# Reading a nanobody's interface with an ABM domain protein

The starting design is a 121-residue nanobody, modelled against an ABM domain-containing protein from Alphaproteobacteria.

Target sequence: MYARIAEFQSTSKVNCDMIIAFFQNVMIPRNIKNGQLSCEVYRVSETTGFVISSFKNKADATKVMKIMADELNEVKGNTKIKLIEGERIFRIDQ

Starting nanobody: QVQLQESGGGLVQAGGSLRLSCAASGRTSSISAYGWFRQAPGKEREFVAAIDRRGGFTNYADSVKGRFTISRDNAKNTVYLQMNSLKPEDTAVYYCAAAGVNRGLDIFSYWGQGTQVTVSS

Modelled complex:
């Protein structure tokens, strides 16, 4: 099991609402179709939140990121992203 | 760096049809997805439909499924919303939107100016 956490910060509530809608309705469903296992989106404030993505392994996480990389360009962003990711070393349930 | 211009709004009777257009210009090859959103008076802007840049993935709000179709013409850099079986509840300003990811992994998004759709009973 492999996880990627993305913190996002938008320049306005309107941009944040739009990006969450694109996550929910386009980007996340496309990623799941391409091998992502699950995705949870958390809202922290009107302009900030974070995304928790899970994958079977690092290779699947890399595959999904590579699909995004084919679309990258120099257009100025209005939502900043910070990423961390890693392998699950244990899980404990109640 | 990306400009979006909607057209095709207007007044239509309930049960009628209308086709909205969104012309994209500027750095359009960078866009990952296009969408349509709408805002009725006194309400927040809500999702209507979206399409990925290759056209292979589409999604719709539950309230418009089976009635609205989003499509894209790559040659014209234009996104369409075909709206059939229109209801008074569909009355809103409709906004075209575009989103993508830059090389710094930041997200960009753009709105159009909006086009009014009014559905009379």
């Amino acid at each position: 099991m492999y996880a990627r956490i993305a913190e996002f910060q938008s320049t306005s509530k309107v941009n944040c609402d739009m990006i969450i809608a694109f996550f929910q309705n386009v980007m996340i469903p496309r990623n799941i179709k391409n091998g992502q296992l699950s995705c949870e989106v958390y809202r922290v404030s009107e302009t900030t939140g974070f995304v928790i993505s899970s994958f079977k392994n690092k290779a699947d996480a890399t595959k999904v990121m590579k699909i995004m990389a084919d679309e990258l360009n120099e257009v100025k962003g209005n939502t900043k992203i910070k990423l961390i990711e890693g392998e699950r070393i244990f899980r404990i349930d109640q | 760096q990306v400009q979006l211009q909607e057209s095709g709004g207007g007044l239509v009777q309930a049960g009628g049809s209308l086709r909205l257009s969104c012309a994209a210009s500027g750095r359009t090859s960078s866009i990952s997805a296009y969408g349509w959103f709408r805002q009725a008076p006194g309400k927040e802007r809500e999702f209507v439909a979206a399409i990925d840049r290759r056209g292979g993935f589409t999604n719709y709000a539950d309230s418009v499924k089976g009635r609205f179709t989003i499509s894209r013409d790559n040659a014209k850099n234009t996104v369409y919303l075909q709206m059939n079986s229109l209801k008074p509840e569909d009355t809103a300003v409709y906004y075209c939107a575009a989103a993508g990811v830059n090389r710094g992994l930041d997200i960009f998004s753009y709105w159009g100016q909006g086009t009014q759709v009014t559905v009379s009973s």

Numbering runs sequentially along each chain, with no antibody scheme. All structures and binding effects here come from computation, and none has been measured.

The nanobody lays its framework and CDR loops against a helical face of the target that includes Met18, Phe22 and Asn25. CDR1 and CDR2 reach the target's loop around Glu71, while CDR3 follows that loop into a strand at Asn78 to Ile81. Each trial makes swaps in the nanobody and is compared with the incumbent, the best design so far.

## CDR2 against the helix

Trial 1 is Asn59Gly. The binder's Asn59 packs against target Asn25 and hydrogen-bonds to it, including to its backbone. In summary, the prediction is a large setback. The variant has no reliable pose, so its contacts can't be read. Glycine has no side chain to make those bonds, and I suspect they help fix CDR2 on the helix.

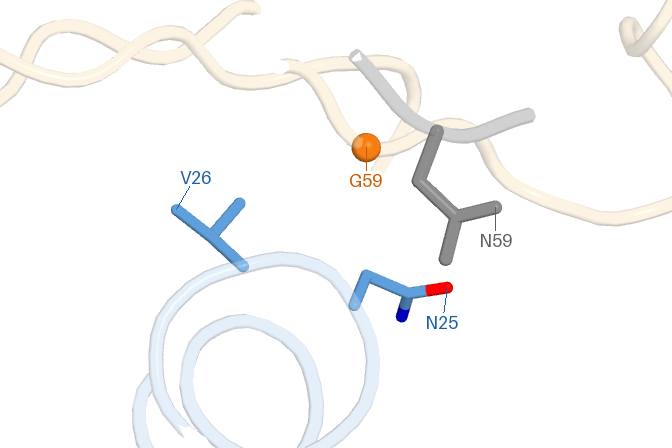
Asn59Gly near target Asn25 and Val26, with the old side chain in gray, the new residue in orange and the target's residues in blue. Only one of the repeated predictions is pictured each time, with dashes for its possible hydrogen bonds; some don't hold up in repeat predictions, and the text doesn't count them.

## CDR3 along the loop and strand, with CDR1 and CDR2 alongside

Trial 2 is Phe108Lys, replacing a CDR3 ring that rests on target Val75. My read is a large predicted gain in affinity, and this becomes the incumbent. Lys108 only grazes target Glu74, Gly77 and Asn78, but the binder's Asp106 now packs on target Gly77 and bonds to its backbone. Some contacts go too, including the salt bridge from binder Arg53 to target Glu71. A flexible, charged side chain may suit this polar loop better than a rigid ring, letting CDR3 settle.

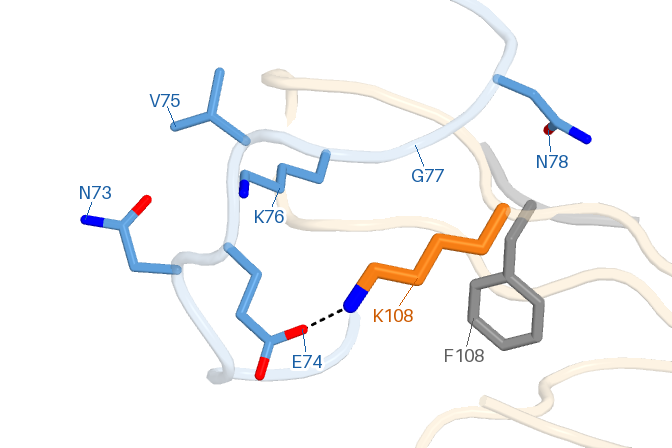
Phe108Lys beside the target stretch from Asn73 to Asn78.

Trial 3 combines Gly56Asp and Ile107Phe. Gly56 has no persistent contact. Ile107 sits among target Ile19, Phe23, Thr79 and Ile81, with backbone hydrogen bonds to Asn78 and Thr79. With these swaps, predicted binding is badly compromised. Asp56 brushes target Lys33, and Phe107 keeps the old contacts while adding Met27, but binder Asp106 loses its bond to target Gly77. The ring may crowd the pocket, though losing glycine's flexibility could also cost something.

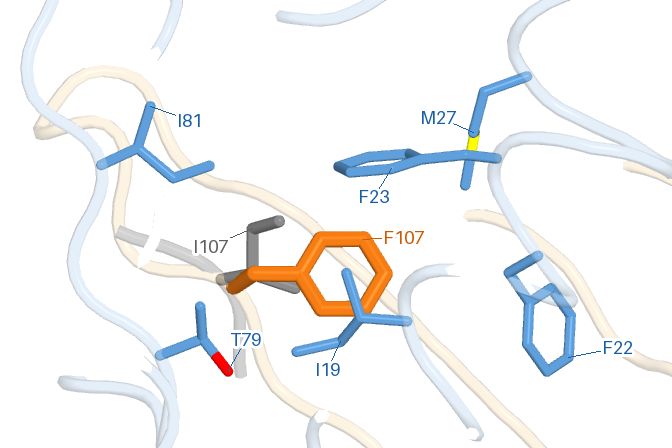
Ile107Phe among target Ile19, Phe22, Phe23, Met27, Thr79 and Ile81.

Trial 4 pairs Ser29Phe with Ile107Phe. Ser29 skims target Asp70, and Ile107 occupies the pocket just described. Built from the incumbent, this variant is predicted to be much the weaker binder. Phe29 hardly reaches target Glu71. Phe107 again adds target Met27, and the bond from binder Asp106 to target Gly77 again disappears. That repetition casts suspicion on Phe107, without isolating it.

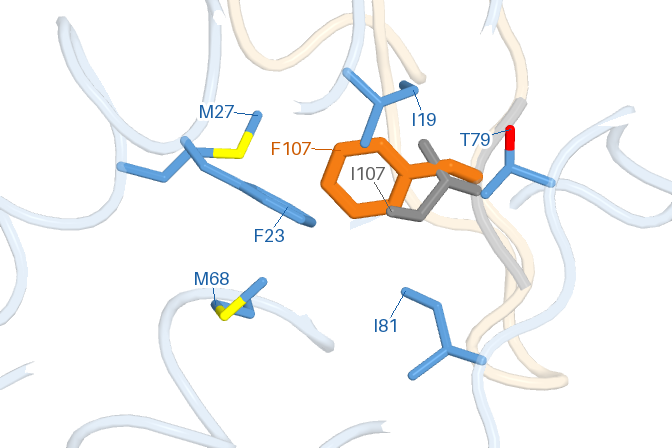
Ile107Phe with target Ile19, Phe23, Met27, Met68, Thr79 and Ile81.

Trial 5 makes Gly35Tyr and Ile107Thr. Gly35 lightly touches target Phe22, while Ile107 packs between the target's helix and strand. The computed verdict is a major setback, and no dependable pose emerges. Tyrosine may not fit where glycine lay near Phe22, and threonine brings a hydroxyl into a largely hydrophobic pocket. Either could be responsible.

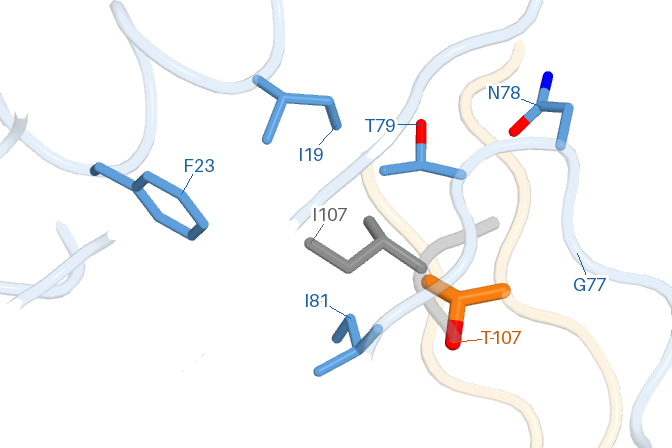
Ile107Thr laid onto the earlier design's pose, near target Ile19, Phe23, Thr79 and Ile81.

## CDR1 away from the contact surface

Trial 6 is Ile31Thr, at a position with no lasting target contact. I read the prediction as a probable loss in affinity. Thr31 makes no steady contact either, though binder Phe57 stops packing on target Val26. The contacts don't really explain this result. Ile31 might support the shape of the binder's own loops.

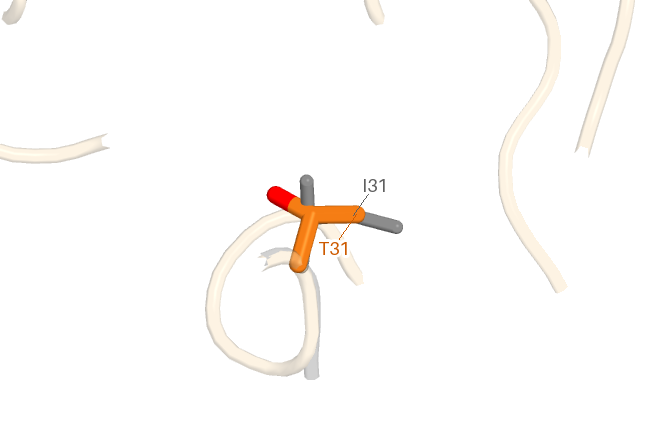
Ile31Thr, with no target residue close enough to be drawn.

## CDR3 between helix and strand

Trial 7 brings Lys108Gly and Ser109Phe. Lys108 grazes the target's loop, while Ser109 packs on target Met18 and hydrogen-bonds to Asn78. Making both is expected to compromise binding severely. Gly108 only skims the loop, and Phe109 packs on target Met18, Ile19 and Phe22 without the Asn78 bonds. The pose shifts, and binder Glu44 loses its salt bridge to target Lys13. The ring may displace the binder, or glycine may loosen CDR3.

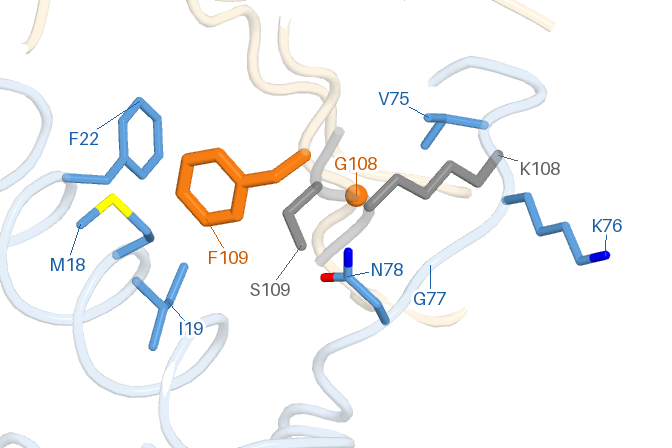
Ser109Phe and Lys108Gly near target Met18, Ile19, Phe22 and Val75 to Asn78.

Trial 8 is Asp106Phe with Ser109Asn. Asp106 packs and bonds at target Gly77, and Ser109 contacts Met18 and Asn78. This variant comes out far weaker than the incumbent in the prediction. Phe106 lies against target Lys76, Gly77 and Lys80 without the hydrogen bond. Asn109 keeps a backbone bond to Asn78 and reaches Asn15, Ile19 and Thr79. A longer contact list need not mean a better fit: position 109 may favor something small, although the swaps can't be separated.

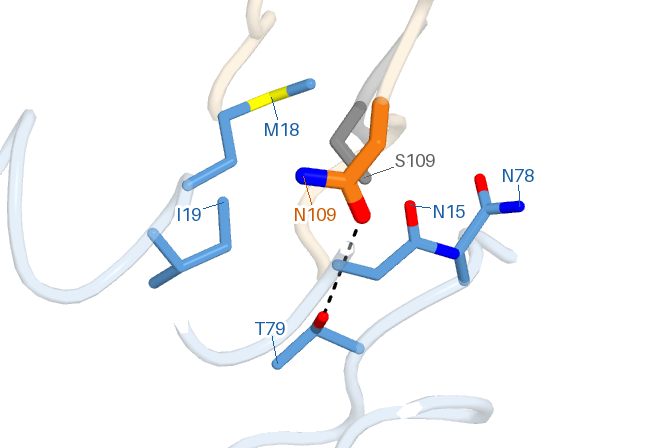
Ser109Asn among target Asn15, Met18, Ile19, Asn78 and Thr79.

Trial 9 joins Ala98Tyr and Val101Ile. Ala98 has only glancing contact with target Met18 and Phe22. Val101 packs on Met27, Met68 and Ala69 and pairs its backbone with Asp70. The modelled result is a large setback. Tyr98 adds no real packing, while Ile101 trades Ala69 for Leu72 and moves its backbone bond to Asn73. Binder framework contacts with target Lys13, Val14 and Met18 are lost, suggesting that the added bulk disturbs how the nanobody sits.

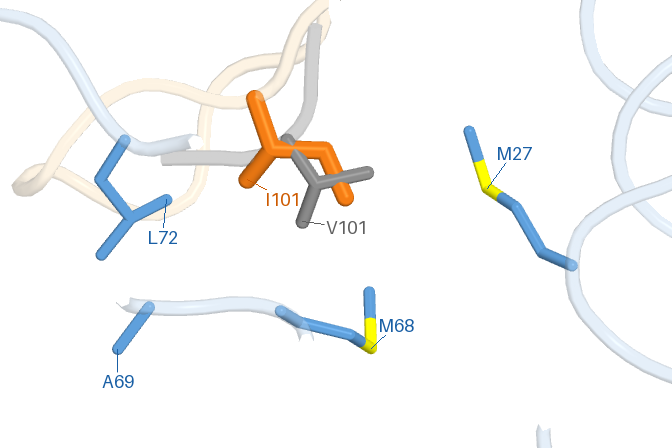
Val101Ile near target Met27, Met68, Ala69 and Leu72.

Trial 10 tries Asp106Tyr and Ile107Phe, replacing the residue bonded to target Gly77 and the one packed between Ile19, Phe23 and Ile81. My reading is a steep drop in predicted affinity. Tyr106 covers target Lys76, Gly77 and Lys80 but lacks the hydrogen bond. Phe107 keeps its backbone pairing yet leaves Phe23 and Ile81 for Met18 and Phe22. This again suggests a ring fits that pocket poorly, though Tyr106 may contribute.

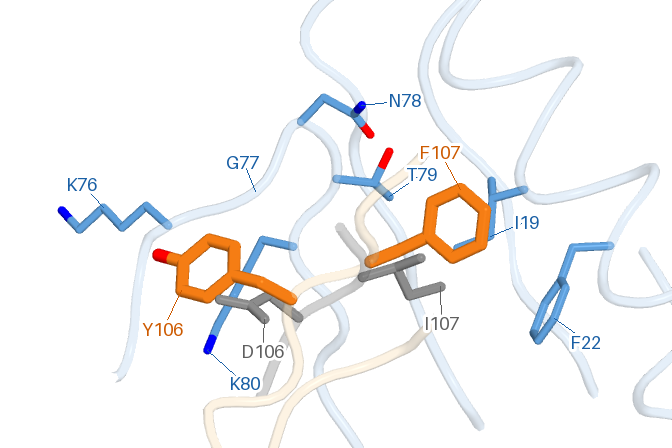
Ile107Phe and Asp106Tyr beside target Ile19, Phe22 and Lys76 to Lys80.

Trial 11 makes Leu105Val and Ile107Val. Leu105 pairs its backbone with target Ile81, and Ile107 fills the neighboring pocket. If both were shortened this way, binding would be heavily compromised, according to the prediction. The backbone bonds survive, but Val107 no longer reaches target Phe23. An underfilled pocket is plausible, as is a cost from placing a shorter, beta-branched residue at 105.

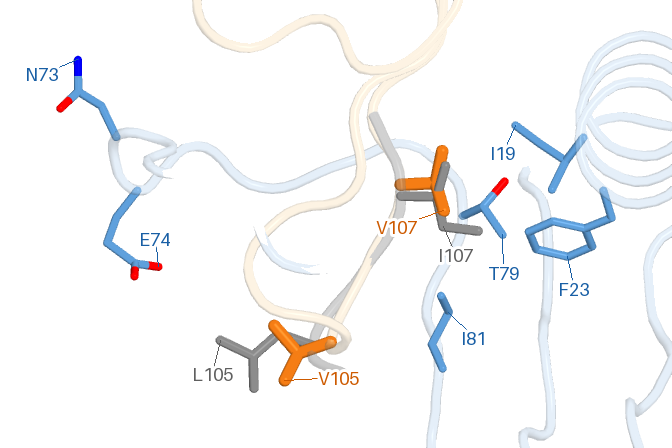
Ile107Val and Leu105Val near target Ile19, Phe23, Asn73, Glu74, Thr79 and Ile81.

## CDR2 and CDR3 at the edges of the site

Trial 12 is Phe57Ile with Asp106Trp. In the incumbent, Phe57 lies on target Val26, Pro29 and Lys33, and Asp106 holds Gly77. This variant is predicted to be much the stronger binder and becomes the incumbent. Ile57 packs on target Pro29 and Arg30. Trp106 spreads across Val75, Lys76, Gly77, Thr79 and Lys80, and binder Asn102 gains a hydrogen bond to target Asn73.

The broad indole may cover this turn well enough to repay the lost Gly77 bond. Phenylalanine and tyrosine covered less of it, but they came with different partner swaps, and Ile57 may deserve some or all of the credit here.

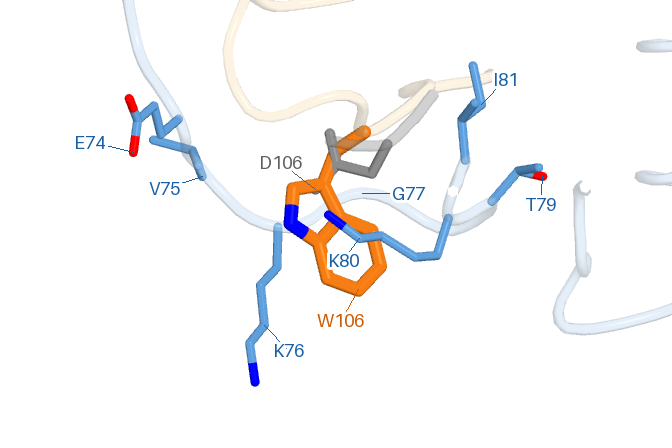
Asp106Trp against target Glu74 to Gly77 and Thr79 to Ile81.

## CDR3 across the site

Trial 13 makes Val101Ile alone, where valine packs on target Met27, Met68 and Ala69. In summary, it is predicted to be a neutral change, and the incumbent stays. Ile101 keeps Met68 and Ala69 and exchanges Met27 for Ile81, apparently an even hydrophobic trade. That points toward Ala98Tyr as the trouble in trial 9, although the background has since changed.

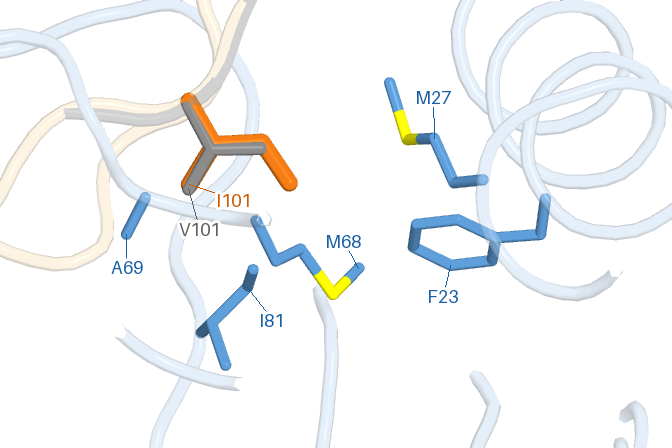
Val101Ile among target Phe23, Met27, Met68, Ala69 and Ile81.

Trial 14 combines Ile107Tyr and Ser109Asn. Ile107 still occupies its pocket, with Ser109 against target Met18 and Asn78. I read this as a large loss in computed affinity. Tyr107 adds target Met27, and Asn109 adds hydrogen bonds to Asn15 and Thr79. Farther away, binder Ser30 and Asn102 lose their packing on target Glu71. Enlarging these closely seated residues may push other parts of the interface out of place.

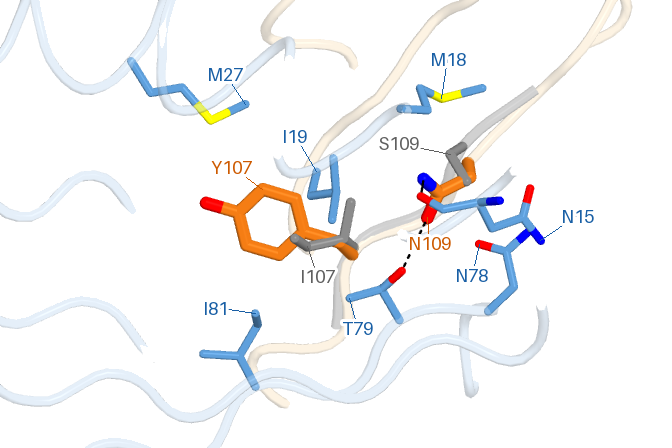
Ile107Tyr and Ser109Asn near target Asn15, Met18, Ile19, Met27, Asn78, Thr79 and Ile81.

Trial 15 is Arg103Tyr. Arg103 forms a salt bridge with target Glu74, packs on Leu72 and Glu74, and hydrogen-bonds to the backbone from Glu71 to Asn73. With tyrosine here, modelled binding is compromised. Tyr103 packs instead on target Met65, Met68 and Leu83, and binder Asn102 loses its bond to target Asn73. The new hydrophobic contacts apparently don't replace arginine's charged and polar hold on the acidic loop.

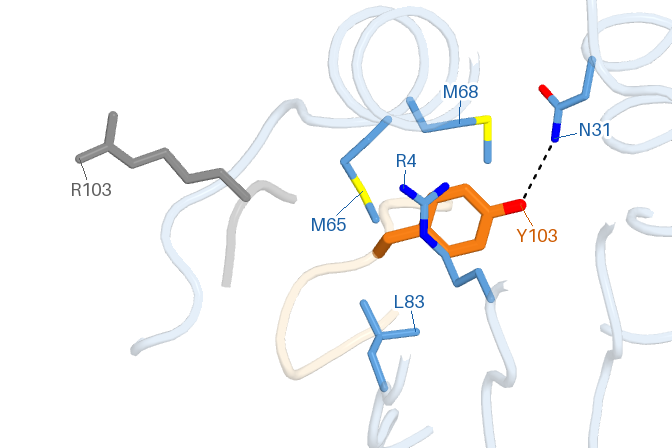
Arg103Tyr near target Met65, Met68 and Leu83, with the old binder laid onto the new pose.

Trial 16 pairs Ala98Trp with Trp106Glu. Ala98 just brushes target Met18 and Phe22, while Trp106 covers the turn from Val75 to Lys80. The variant is expected to bind more weakly than the incumbent. Trp98 gains no firm contact. Glu106 restores the hydrogen bond to target Gly77 but packs only there. Lost coverage could explain the decline, as could bulk at 98.

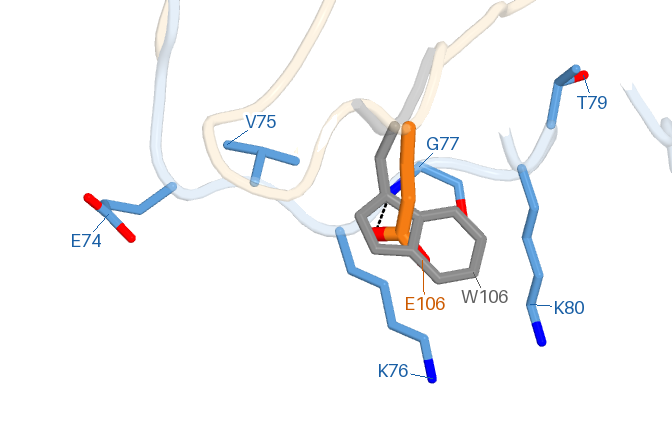
Trp106Glu beside target Glu74 to Gly77, Thr79 and Lys80.

## CDR1 beside the helix

Trial 17 is Tyr34Gln, replacing a residue in marginal contact with target Phe22. The predicted outcome is essentially neutral, so the incumbent stays. Gln34 touches Phe22 just as lightly, and binder Ile57 picks up target Lys33. The tyrosine ring seems to contribute little to this interface.

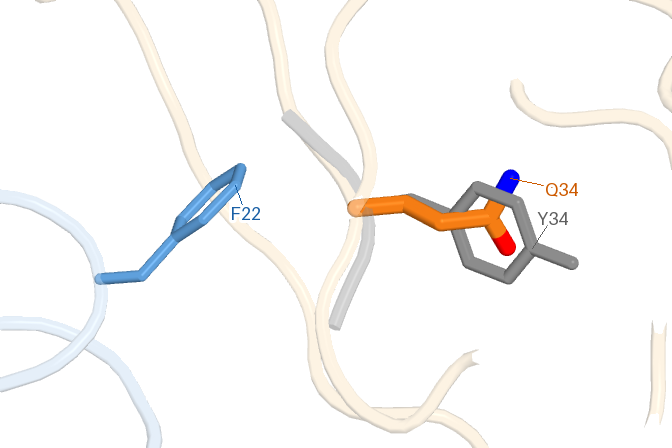
Tyr34Gln next to target Phe22.

## What this target wants from a binder

The best design is the one from trial 12, carrying Phe57Ile, Asp106Trp and Phe108Lys. It has a confidently modelled interface and is predicted to bind far better than the start.

Final nanobody: QVQLQESGGGLVQAGGSLRLSCAASGRTSSISAYGWFRQAPGKEREFVAAIDRRGGITNYADSVKGRFTISRDNAKNTVYLQMNSLKPEDTAVYYCAAAGVNRGLWIKSYWGQGTQVTVSS

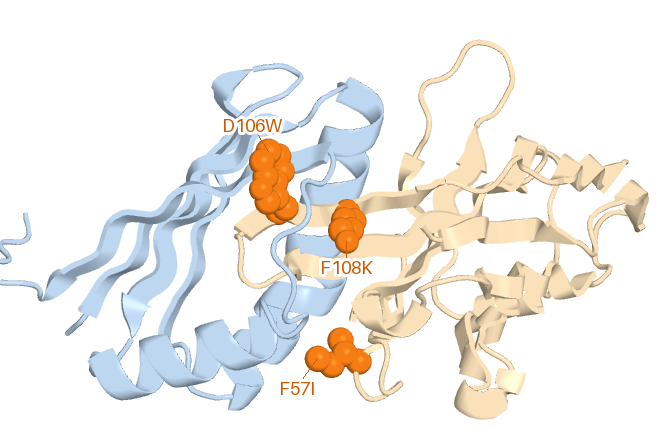
The whole final complex, with the target in pale blue, the binder in pale orange and the side chains that differ from the start as orange spheres.

The predictions favor a CDR3 that pairs its backbone with the target's strand and places Ile107 among target Ile19, Phe23 and Ile81. Every variant replacing that isoleucine fares much worse, though each carries another swap. Nearby, they favor a small, polar Ser109 at target Asn78, Leu105 along the strand, and lysine over phenylalanine at 108. Trp106 over the turn and Ile57 on the helix are favored as a pair.

Single swaps support keeping the binder's Asn59 for hydrogen bonding to target Asn25, Arg103 for the acidic loop around target Glu74, and Ile31 despite its lack of direct contact. Binder position 101 accepts valine or isoleucine in the final background, and 34 accepts tyrosine or glutamine.

On the evidence of paired swaps, the predictions argue against rings at binder positions 35, 98, 107 and 109, and against shrinking 107. They also caution against counting new contacts as progress when the surrounding loop or framework loses its hold.